# An antibody Fv against an Alteromonas helix-turn-helix protein

A leucine in a loop of the target, a helix-turn-helix domain-containing protein from Alteromonas, meets aromatic side chains from the light chain of the starting Fv. The structures and binding effects described here are all computed, and none is measured.

Target sequence: MKNEHQKNSLESTYVDLINSKQLSQSELRLYIIIYSSSQEAFANGQLYSPSQEALGHILGCSQPQISRGLKKLSELGLIDYKDYRHNGAKLCIPVKPESAAKILSLH

Starting Fv: VH: EVQLVESGGGLVQPGGSLRLSCAASGFTFSDYNMHWVRQAPGKGLEWVASISPRFGLTYYADSVKGRFTISADTSKNTAYLQMNSLRAEDTAVYYCARGSTPNSPTPRTSFDYWGQGTLVTVSS VL: DIQMTQSPSSLSASVGDRVTITCRASQSIFGFLAWYQQKPGKAPKLLIYSASSLESGVPSRFSGSRSGTDFTLTISSLQPEDFATYYCQQYVSETLTFGQGTKVEIK

Predicted complex (target, then binder):
């Protein structure tokens, strides 16, 4: 029961993220990169604080496109992207994919 | 003036249920996360649950997950804690608290305003 | 879960003394730590957030500091109204945890 419930929830999570009408393909990719990079940073005892230029290189997007994407993800609640002072850079703290899927399903 | 007022505490038998309320005033309710923190008699503070009404997200401590449900009614500026399958170890003063950071999708915050608490006693 | 260990469990001090309370996190919480004061029969009151930032209306004799995963609350000159129990709280995780408390008694 527990493994079956978790498996079904994970599949529903991916379907909801992929099929969301609230995100463009580039915005979805931006969230996914932020989440995976943030998990890696936390595993190494660090806070994820990327430059927009670095994100642009990863995603093949202009810095203005990244800036708009970050603003949209933050307004939707998929990331907490604020002027938290840590080494003088903005922190980019994503919600878990399950929470992101829930937010996107509410429209 | 920010105010939080808890109600709904009382004496209940193990396995019973109670619903706590936290009436809020003095701020834009939907902009802030609401939290329940409890304190067993003579013991320390324990976070129980959080709700982000703006983003429709809820969070629970492992000790209450599956038994407690946090909710909010923004039209009434009120947060609720539905407590089911109560156990003796749930006996505590239950505080509601406001998260310091507005417009946050997560419970990662300090608590800048607290209610005065409501006592829940679970005893046979 | 991130465990927060406070020391000492209790202390007695005279008015005018410098009081130091420590809180150690079981893993990095960066600067995401708050300190609370709780008087008997009352709700907790926020004193310090972000490890060292003083909450509005809190007397300047209270200060907070961080060294790695060790955090310190200092009362520079203890006053009679500072008789209370003090708690630290981490908020780096979605599962919030408090220290077990430090009771400060006035001699």
């Amino acid at each position: 029961m527990k493994n079956e419930h978790q498996k079904n929830s994970l599949e529903s999570t991916y379907v909801d993220l992929i099929n969301s009408k609230q995100l463009s393909q580039s915005e979805l990719r931006l969230y996914i990169i932020i989440y995976s990079s943030s998990q890696e940073a936390f595993a190494n005892g660090q806070l994820y604080s990327p430059s927009q230029e670095a994100l642009g290189h990863i995603l093949g997007c202009s810095q203005p496109q990244i800036s708009r994407g970050l603003k949209k993800l933050s307004e939707l609640g998929l990331i907490d992207y604020k002027d938290y002072r840590h080494n003088g850079a903005k922190l980019c703290i994503p919600v878990k994919p399950e929470s992101a899927a829930k937010i996107l399903s509410l429209h | 003036e920010v105010q939080l007022v808890e109600s709904g505490g009382g004496l209940v038998q193990p396995g019973g249920s109670l619903r706590l309320s936290c009436a809020a005033s003095g701020f834009t309710f939907s902009d802030y996360n609401m939290h329940w923190v409890r304190q067993a008699p003579g013991k320390g503070l324990e976070w129980v649950a959080s709700i982000s009404p703006r983003f429709g997200l809820t969070y629970y401590a492992d000790s209450v997950k599956g038994r407690f449900t946090i909710s909010a009614d923004t039209s009434k500026n009120t947060a609720y804690l539905q407590m089911n399958s109560l156990r003796a170890e749930d006996t505590a003063v239950y505080y509601c608290a406001r998260g310091s950071t507005p417009n946050s999708p997560t419970p990662r915050t300090s608590f800048d305003y607290w209610g005065q608490g409501t006592l829940v006693t679970v005893s046979s | 879960d991130i465990q927060m260990t406070q020391s000492p469990s209790s202390l007695s001090a005279s008015v005018g003394d410098r009081v130091t309370i420590t809180c150690r996190a079981s893993q990095s919480i960066f600067g995401f730590l708050a300190w609370y004061q709780q008087k008997p029969g009352k709700a907790p009151k926020l004193l310090i957030y972000s490890a060292s930032s003083l909450e509005s209306g809190v007397p300047s004799r209270f200060s907070g500091s961080r060294s790695g995963t060790d955090f310190t609350l200092t009362i520079s000159s203890l006053q009679p109204e500072d008789f209370a129990t003090y708690y630290c709280q981490q908020y780096v995780s979605e599962t919030l945890t408090f220290g077990q408390g430090t009771k400060v008694e006035i001699k």

Numbering runs sequentially along each chain. The leucine is target Leu47, and its partners are light-chain Phe30 and Phe32 in CDR-L1. On the heavy chain, CDR-H3 lies over target Asp80, Ile93 and Val95, while CDR-H2 meets helical residues including target Leu76 and Ile103. Each step tests a substitution against the incumbent, the best design so far.

## CDR-L1 and the target's Leu47 loop

Step 1 makes light-chain F30E, replacing a ring that rests on target Gly45, Gln46 and Leu47. Computed binding is essentially unchanged, and the starting design stays. The glutamate lies against target Leu47 and Leu91, and contacts shift elsewhere, including a new hydrogen bond from heavy-chain Thr106 to target Asp80. These adjustments may offset the missing ring.

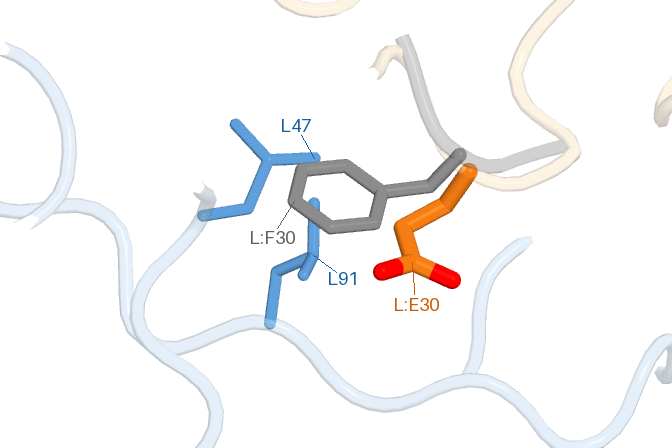
Light-chain F30E near target Leu47 and Leu91, with the old binder laid onto the new pose, the old side chain gray, the new one orange and target residues blue. In every panel, a dashed line is a polar contact in that particular model; the text counts only contacts that most of the models share.

Step 2, light-chain G31W, changes a glycine that has no steady target contact. The modelled interface improves, and this becomes the incumbent. The indole lies against target Leu47, Arg85 and Leu91, and light-chain Phe30 now also reaches target Phe42. The tryptophan probably buries nonpolar surface that glycine leaves open.

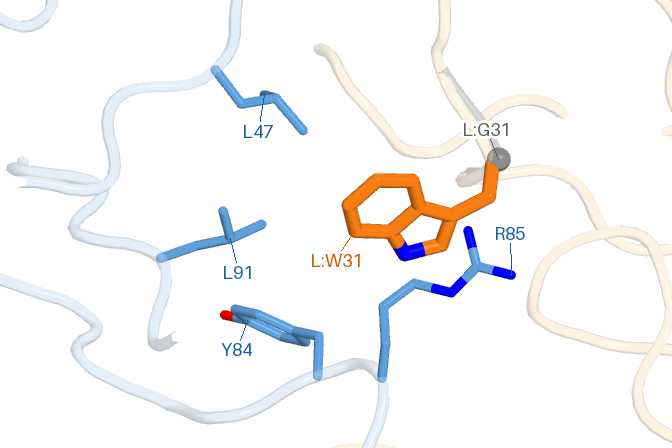
Light-chain G31W with target Leu47, Tyr84, Arg85 and Leu91.

In step 3, light-chain F30K puts lysine in place of the ring spanning target Phe42, Gly45, Gln46 and Leu47. Computed binding goes down sharply, so phenylalanine stays. No reliable pose emerges, which leaves only the conjecture that a flexible cation suits this uncharged patch badly.

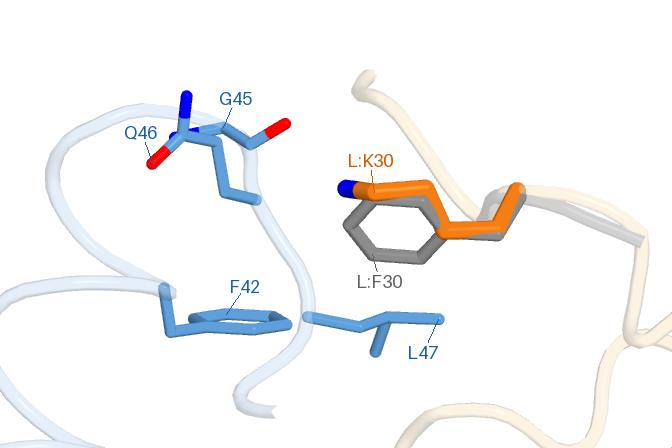
Light-chain F30K laid onto the earlier design's pose, with target Phe42, Gly45, Gln46 and Leu47.

## CDR-L3 and the target's Lys96

Step 4, light-chain E94D, shortens the CDR-L3 side chain that forms a salt bridge with target Lys96. The variant is a better predicted binder and is carried forward. Aspartate keeps the charge but only grazes the lysine, so the contacts do not explain the gain.

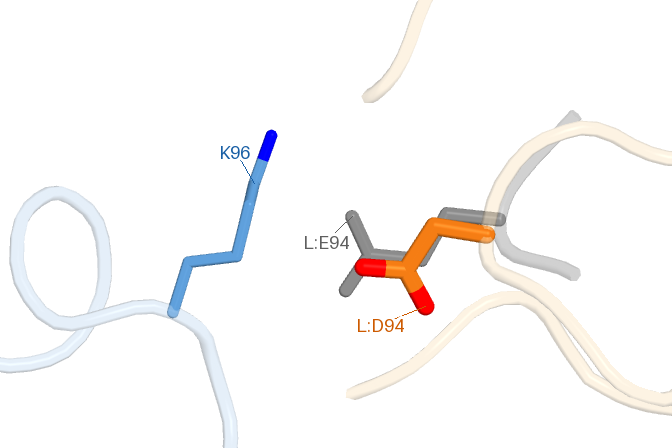
Light-chain E94D with target Lys96.

Step 5 exchanges that aspartate, at the edge of target Lys96, for threonine through light-chain D94T. It underperforms in silico, and aspartate remains. Threonine makes no lasting target contact. A negative charge near the lysine may help even without a close salt bridge.

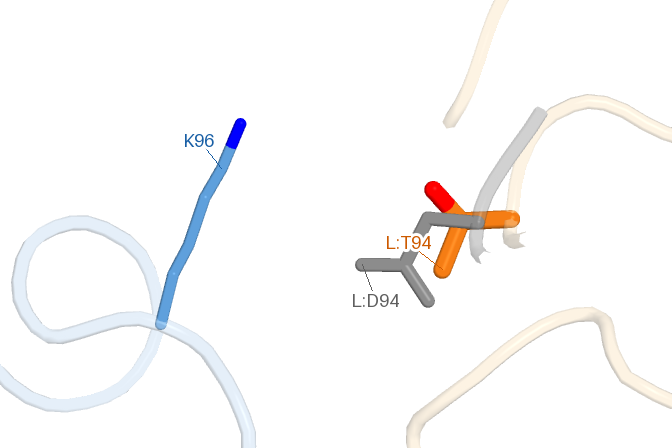
Light-chain D94T with target Lys96.

## CDR-H3 and CDR-L1 across the target's strands and loops

Step 6 is heavy-chain T106I, at a CDR-H3 threonine that only brushes target Asp80 and Val95. Computed binding goes up, giving a new incumbent. Isoleucine settles against target Asp80 and Ile93, and its larger hydrocarbon side chain plausibly covers these strand residues better.

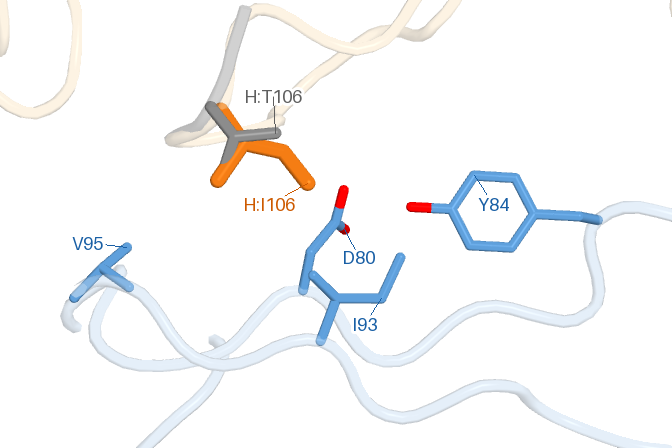
Heavy-chain T106I with target Asp80, Tyr84, Ile93 and Val95.

Step 7, light-chain F30S, swaps the ring on target Phe42 and the Leu47 loop for a small hydroxyl side chain. The modelled interface deteriorates badly, and the substitution is dropped. Serine scarcely reaches Leu47, while light-chain Trp31 leaves target Leu47, Tyr84 and Arg85 for His86. This suggests that the phenylalanine also helps position its neighbour.

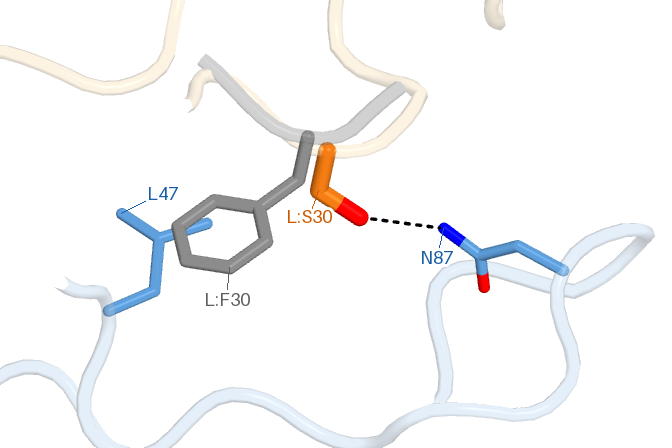
Light-chain F30S with target Leu47 and Asn87, the old binder laid onto the new pose.

In step 8, heavy-chain I106Q replaces the isoleucine lying on target Asp80 and Ile93. The result is a poorer predicted binder, so isoleucine is kept. Glutamine hydrogen-bonds to the backbone of target Pro94 and touches Val95, while light-chain Trp31 loses target Arg85 and Leu91. The new bond apparently does not repay the lost packing.

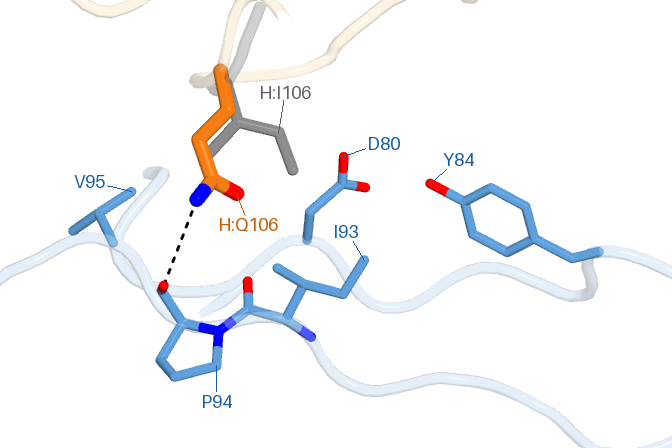
Heavy-chain I106Q with target Asp80, Tyr84, Ile93, Pro94 and Val95.

Step 9, light-chain F30Y, adds a hydroxyl to the ring that contacts target Phe42, Gly45, Gln46 and Leu47. It underperforms by a wide margin in silico and is set aside. The complex cannot be placed with confidence. The hydroxyl might lack room or a hydrogen-bond partner, but there are no contacts to confirm either idea.

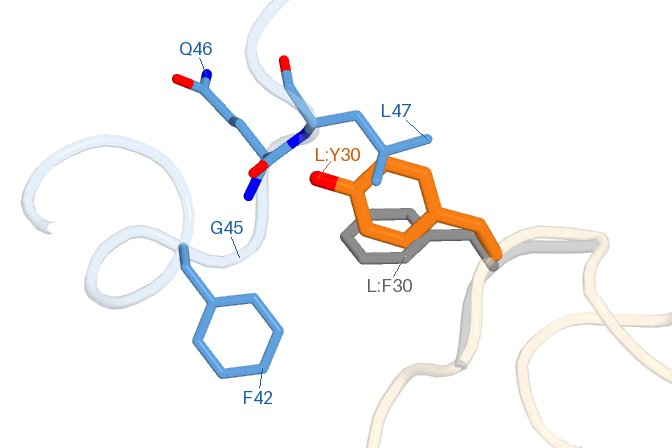
Light-chain F30Y laid onto the earlier design's pose, with target Phe42, Gly45, Gln46 and Leu47.

Step 10 is light-chain W31G, removing the indole that now covers target Leu47, Tyr84, Arg85 and Leu91. Computed binding goes down, and tryptophan stays. Glycine again has no steady contact, which supports the reading of step 2.

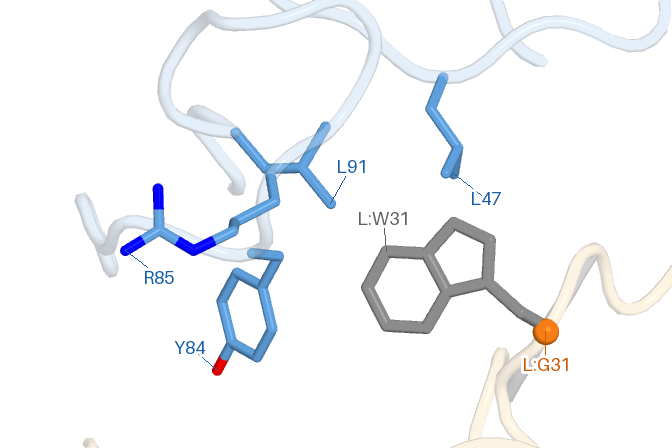
Light-chain W31G with target Leu47, Tyr84, Arg85 and Leu91.

Step 11, light-chain F32V, changes the other phenylalanine resting on target Leu47. The modelled interface deteriorates, leaving the incumbent in place. Valine only skims the leucine and is probably too short to stand in for the ring, although heavy-chain Thr101 gains contact with target Tyr84.

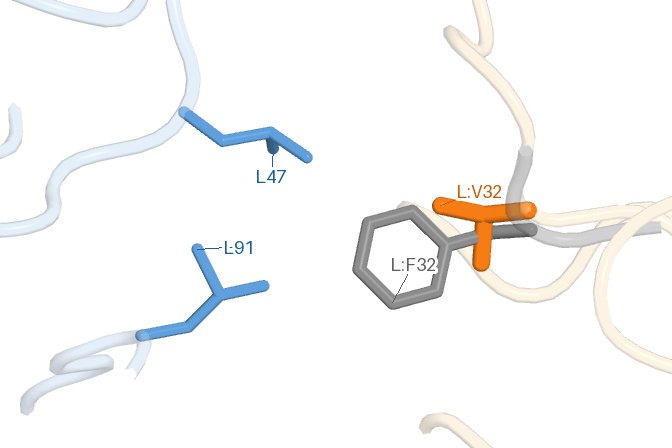
Light-chain F32V with target Leu47 and Leu91.

## The CDR3 loops at the target's Phe42 and Asp80

Step 12 makes light-chain V92T in CDR-L3, where valine lightly touches target Phe42. Computed binding holds about level, and valine is retained. Threonine has a similar shape and makes the same glancing contact, so its polarity seems to matter little here.

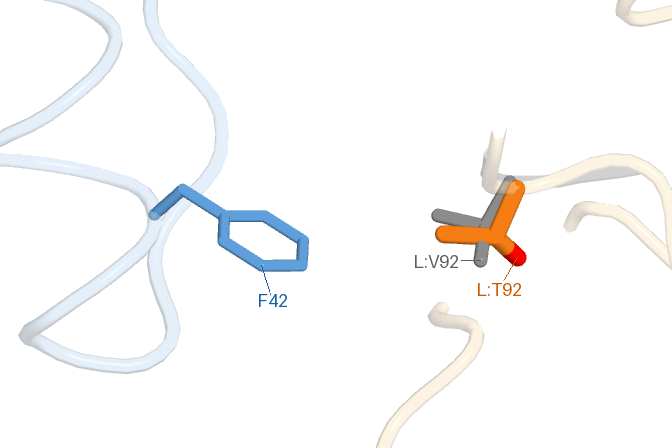
Light-chain V92T with target Phe42.

Step 13, heavy-chain S104Q, lengthens a CDR-H3 residue that hydrogen-bonds to target Asp80. This is a much poorer predicted binder, and serine stays. Glutamine bonds to both target Asp80 and Tyr84, and new contacts appear elsewhere, including a salt bridge from light-chain Asp94 to target Lys96. However, heavy-chain Pro105 and Ile106 lose their packing against Asp80, and heavy-chain Thr101 leaves target Lys82. The longer side chain likely unseats the loop.

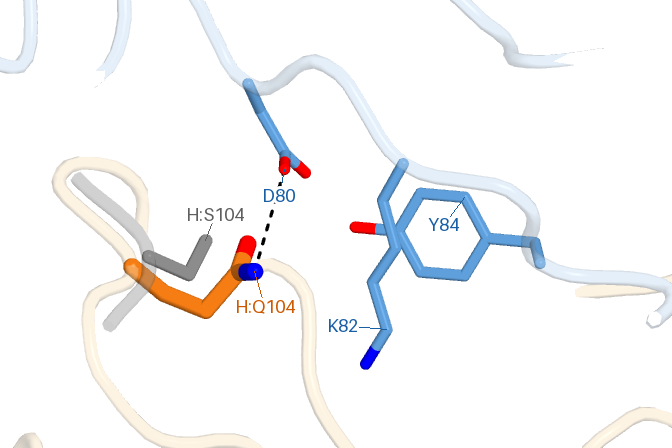
Heavy-chain S104Q with target Asp80, Lys82 and Tyr84.

## The aromatic residues of CDR-L1

In step 14, light-chain F30V puts a branched aliphatic side chain where the ring meets target Phe42 and the Leu47 loop. The variant underperforms in silico and is not kept. Of those partners, valine holds only Leu47, though light-chain Val92 and Phe32 pick up target Phe42 and Ile93, respectively. Hydrophobicity alone seems insufficient to replace the ring.

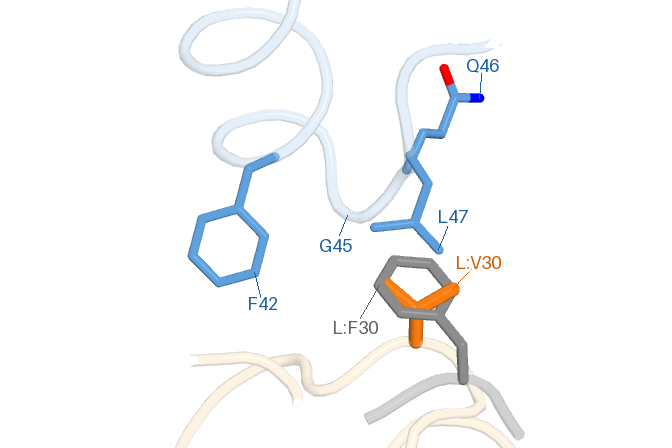
Light-chain F30V with target Phe42, Gly45, Gln46 and Leu47.

Step 15, light-chain W31N, trades the indole on target Leu47, Tyr84, Arg85 and Leu91 for a small amide. The modelled interface deteriorates, so the incumbent stands. Asparagine just brushes target His86 and, like glycine, presumably leaves the patch uncovered.

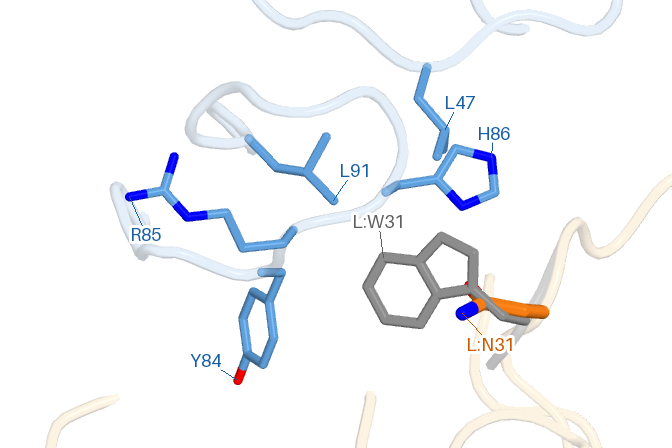
Light-chain W31N with target Leu47, Tyr84, Arg85, His86 and Leu91.

Step 16 applies light-chain F30K to the current incumbent, whose ring still contacts target Phe42, Gly45, Gln46 and Leu47. Computed binding falls steeply, and phenylalanine remains. Again there is no trustworthy pose, so the substitutions adopted since step 3 do not appear to make lysine tolerable.

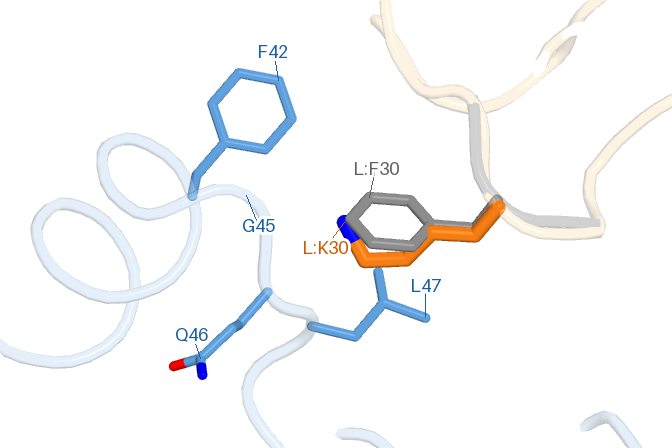
Light-chain F30K laid onto the earlier design's pose, beside target Phe42, Gly45, Gln46 and Leu47.

Step 17, light-chain F32E, introduces a carboxylate in place of a ring on target Leu47. The variant is a poorer predicted binder and is discarded. Glutamate only grazes target Tyr84 and Leu91, light-chain Trp31 loses target Leu47 and Leu91, and heavy-chain Thr101 loses target Lys82. As with valine, reduced cover of Leu47 is a likely cause.

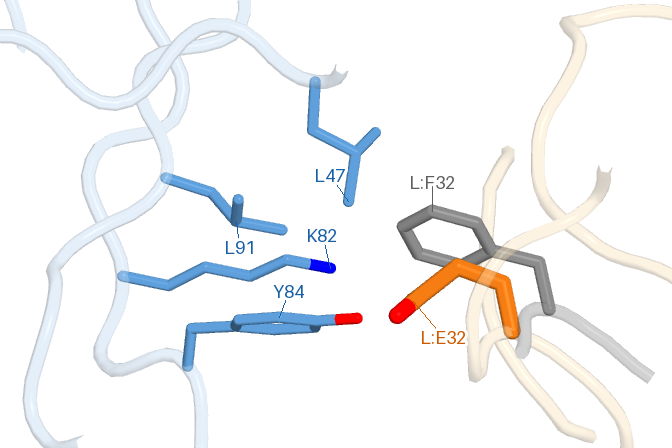
Light-chain F32E with target Leu47, Lys82, Tyr84 and Leu91.

## The whole interface

The best design overall is the incumbent from step 6, carrying light-chain G31W and E94D with heavy-chain T106I. It is a far better predicted binder than the starting Fv, and its interface is modelled with confidence.

Final Fv: VH: EVQLVESGGGLVQPGGSLRLSCAASGFTFSDYNMHWVRQAPGKGLEWVASISPRFGLTYYADSVKGRFTISADTSKNTAYLQMNSLRAEDTAVYYCARGSTPNSPIPRTSFDYWGQGTLVTVSS VL: DIQMTQSPSSLSASVGDRVTITCRASQSIFWFLAWYQQKPGKAPKLLIYSASSLESGVPSRFSGSRSGTDFTLTISSLQPEDFATYYCQQYVSDTLTFGQGTKVEIK

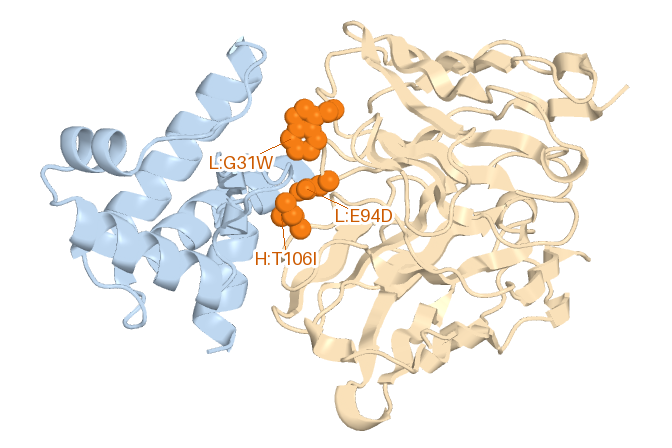
The final complex, with the target pale blue, the binder pale orange and the side chains that differ from the start as orange spheres.

The predictions favor an aromatic cluster of light-chain Phe30, Trp31 and Phe32 around target Leu47. Position 30 tolerates glutamate in the starting design, but once Trp31 is present, every replacement tried lowers computed binding, even tyrosine. At light-chain 94, aspartate is preferred to glutamate or threonine.

Over the target's strands, the predictions favor a short hydrogen-bond donor at heavy-chain 104 facing Asp80, and a branched hydrophobic residue at heavy-chain 106 against Asp80 and Ile93. Heavy-chain Phe55, Gly56, Leu57, Thr101, Asn103 and Pro105 also contact the target, though no step tests them. The changes to avoid are small or charged replacements within the assembled aromatic cluster, and glutamines at heavy-chain 104 or 106 that add a hydrogen bond at the expense of packing.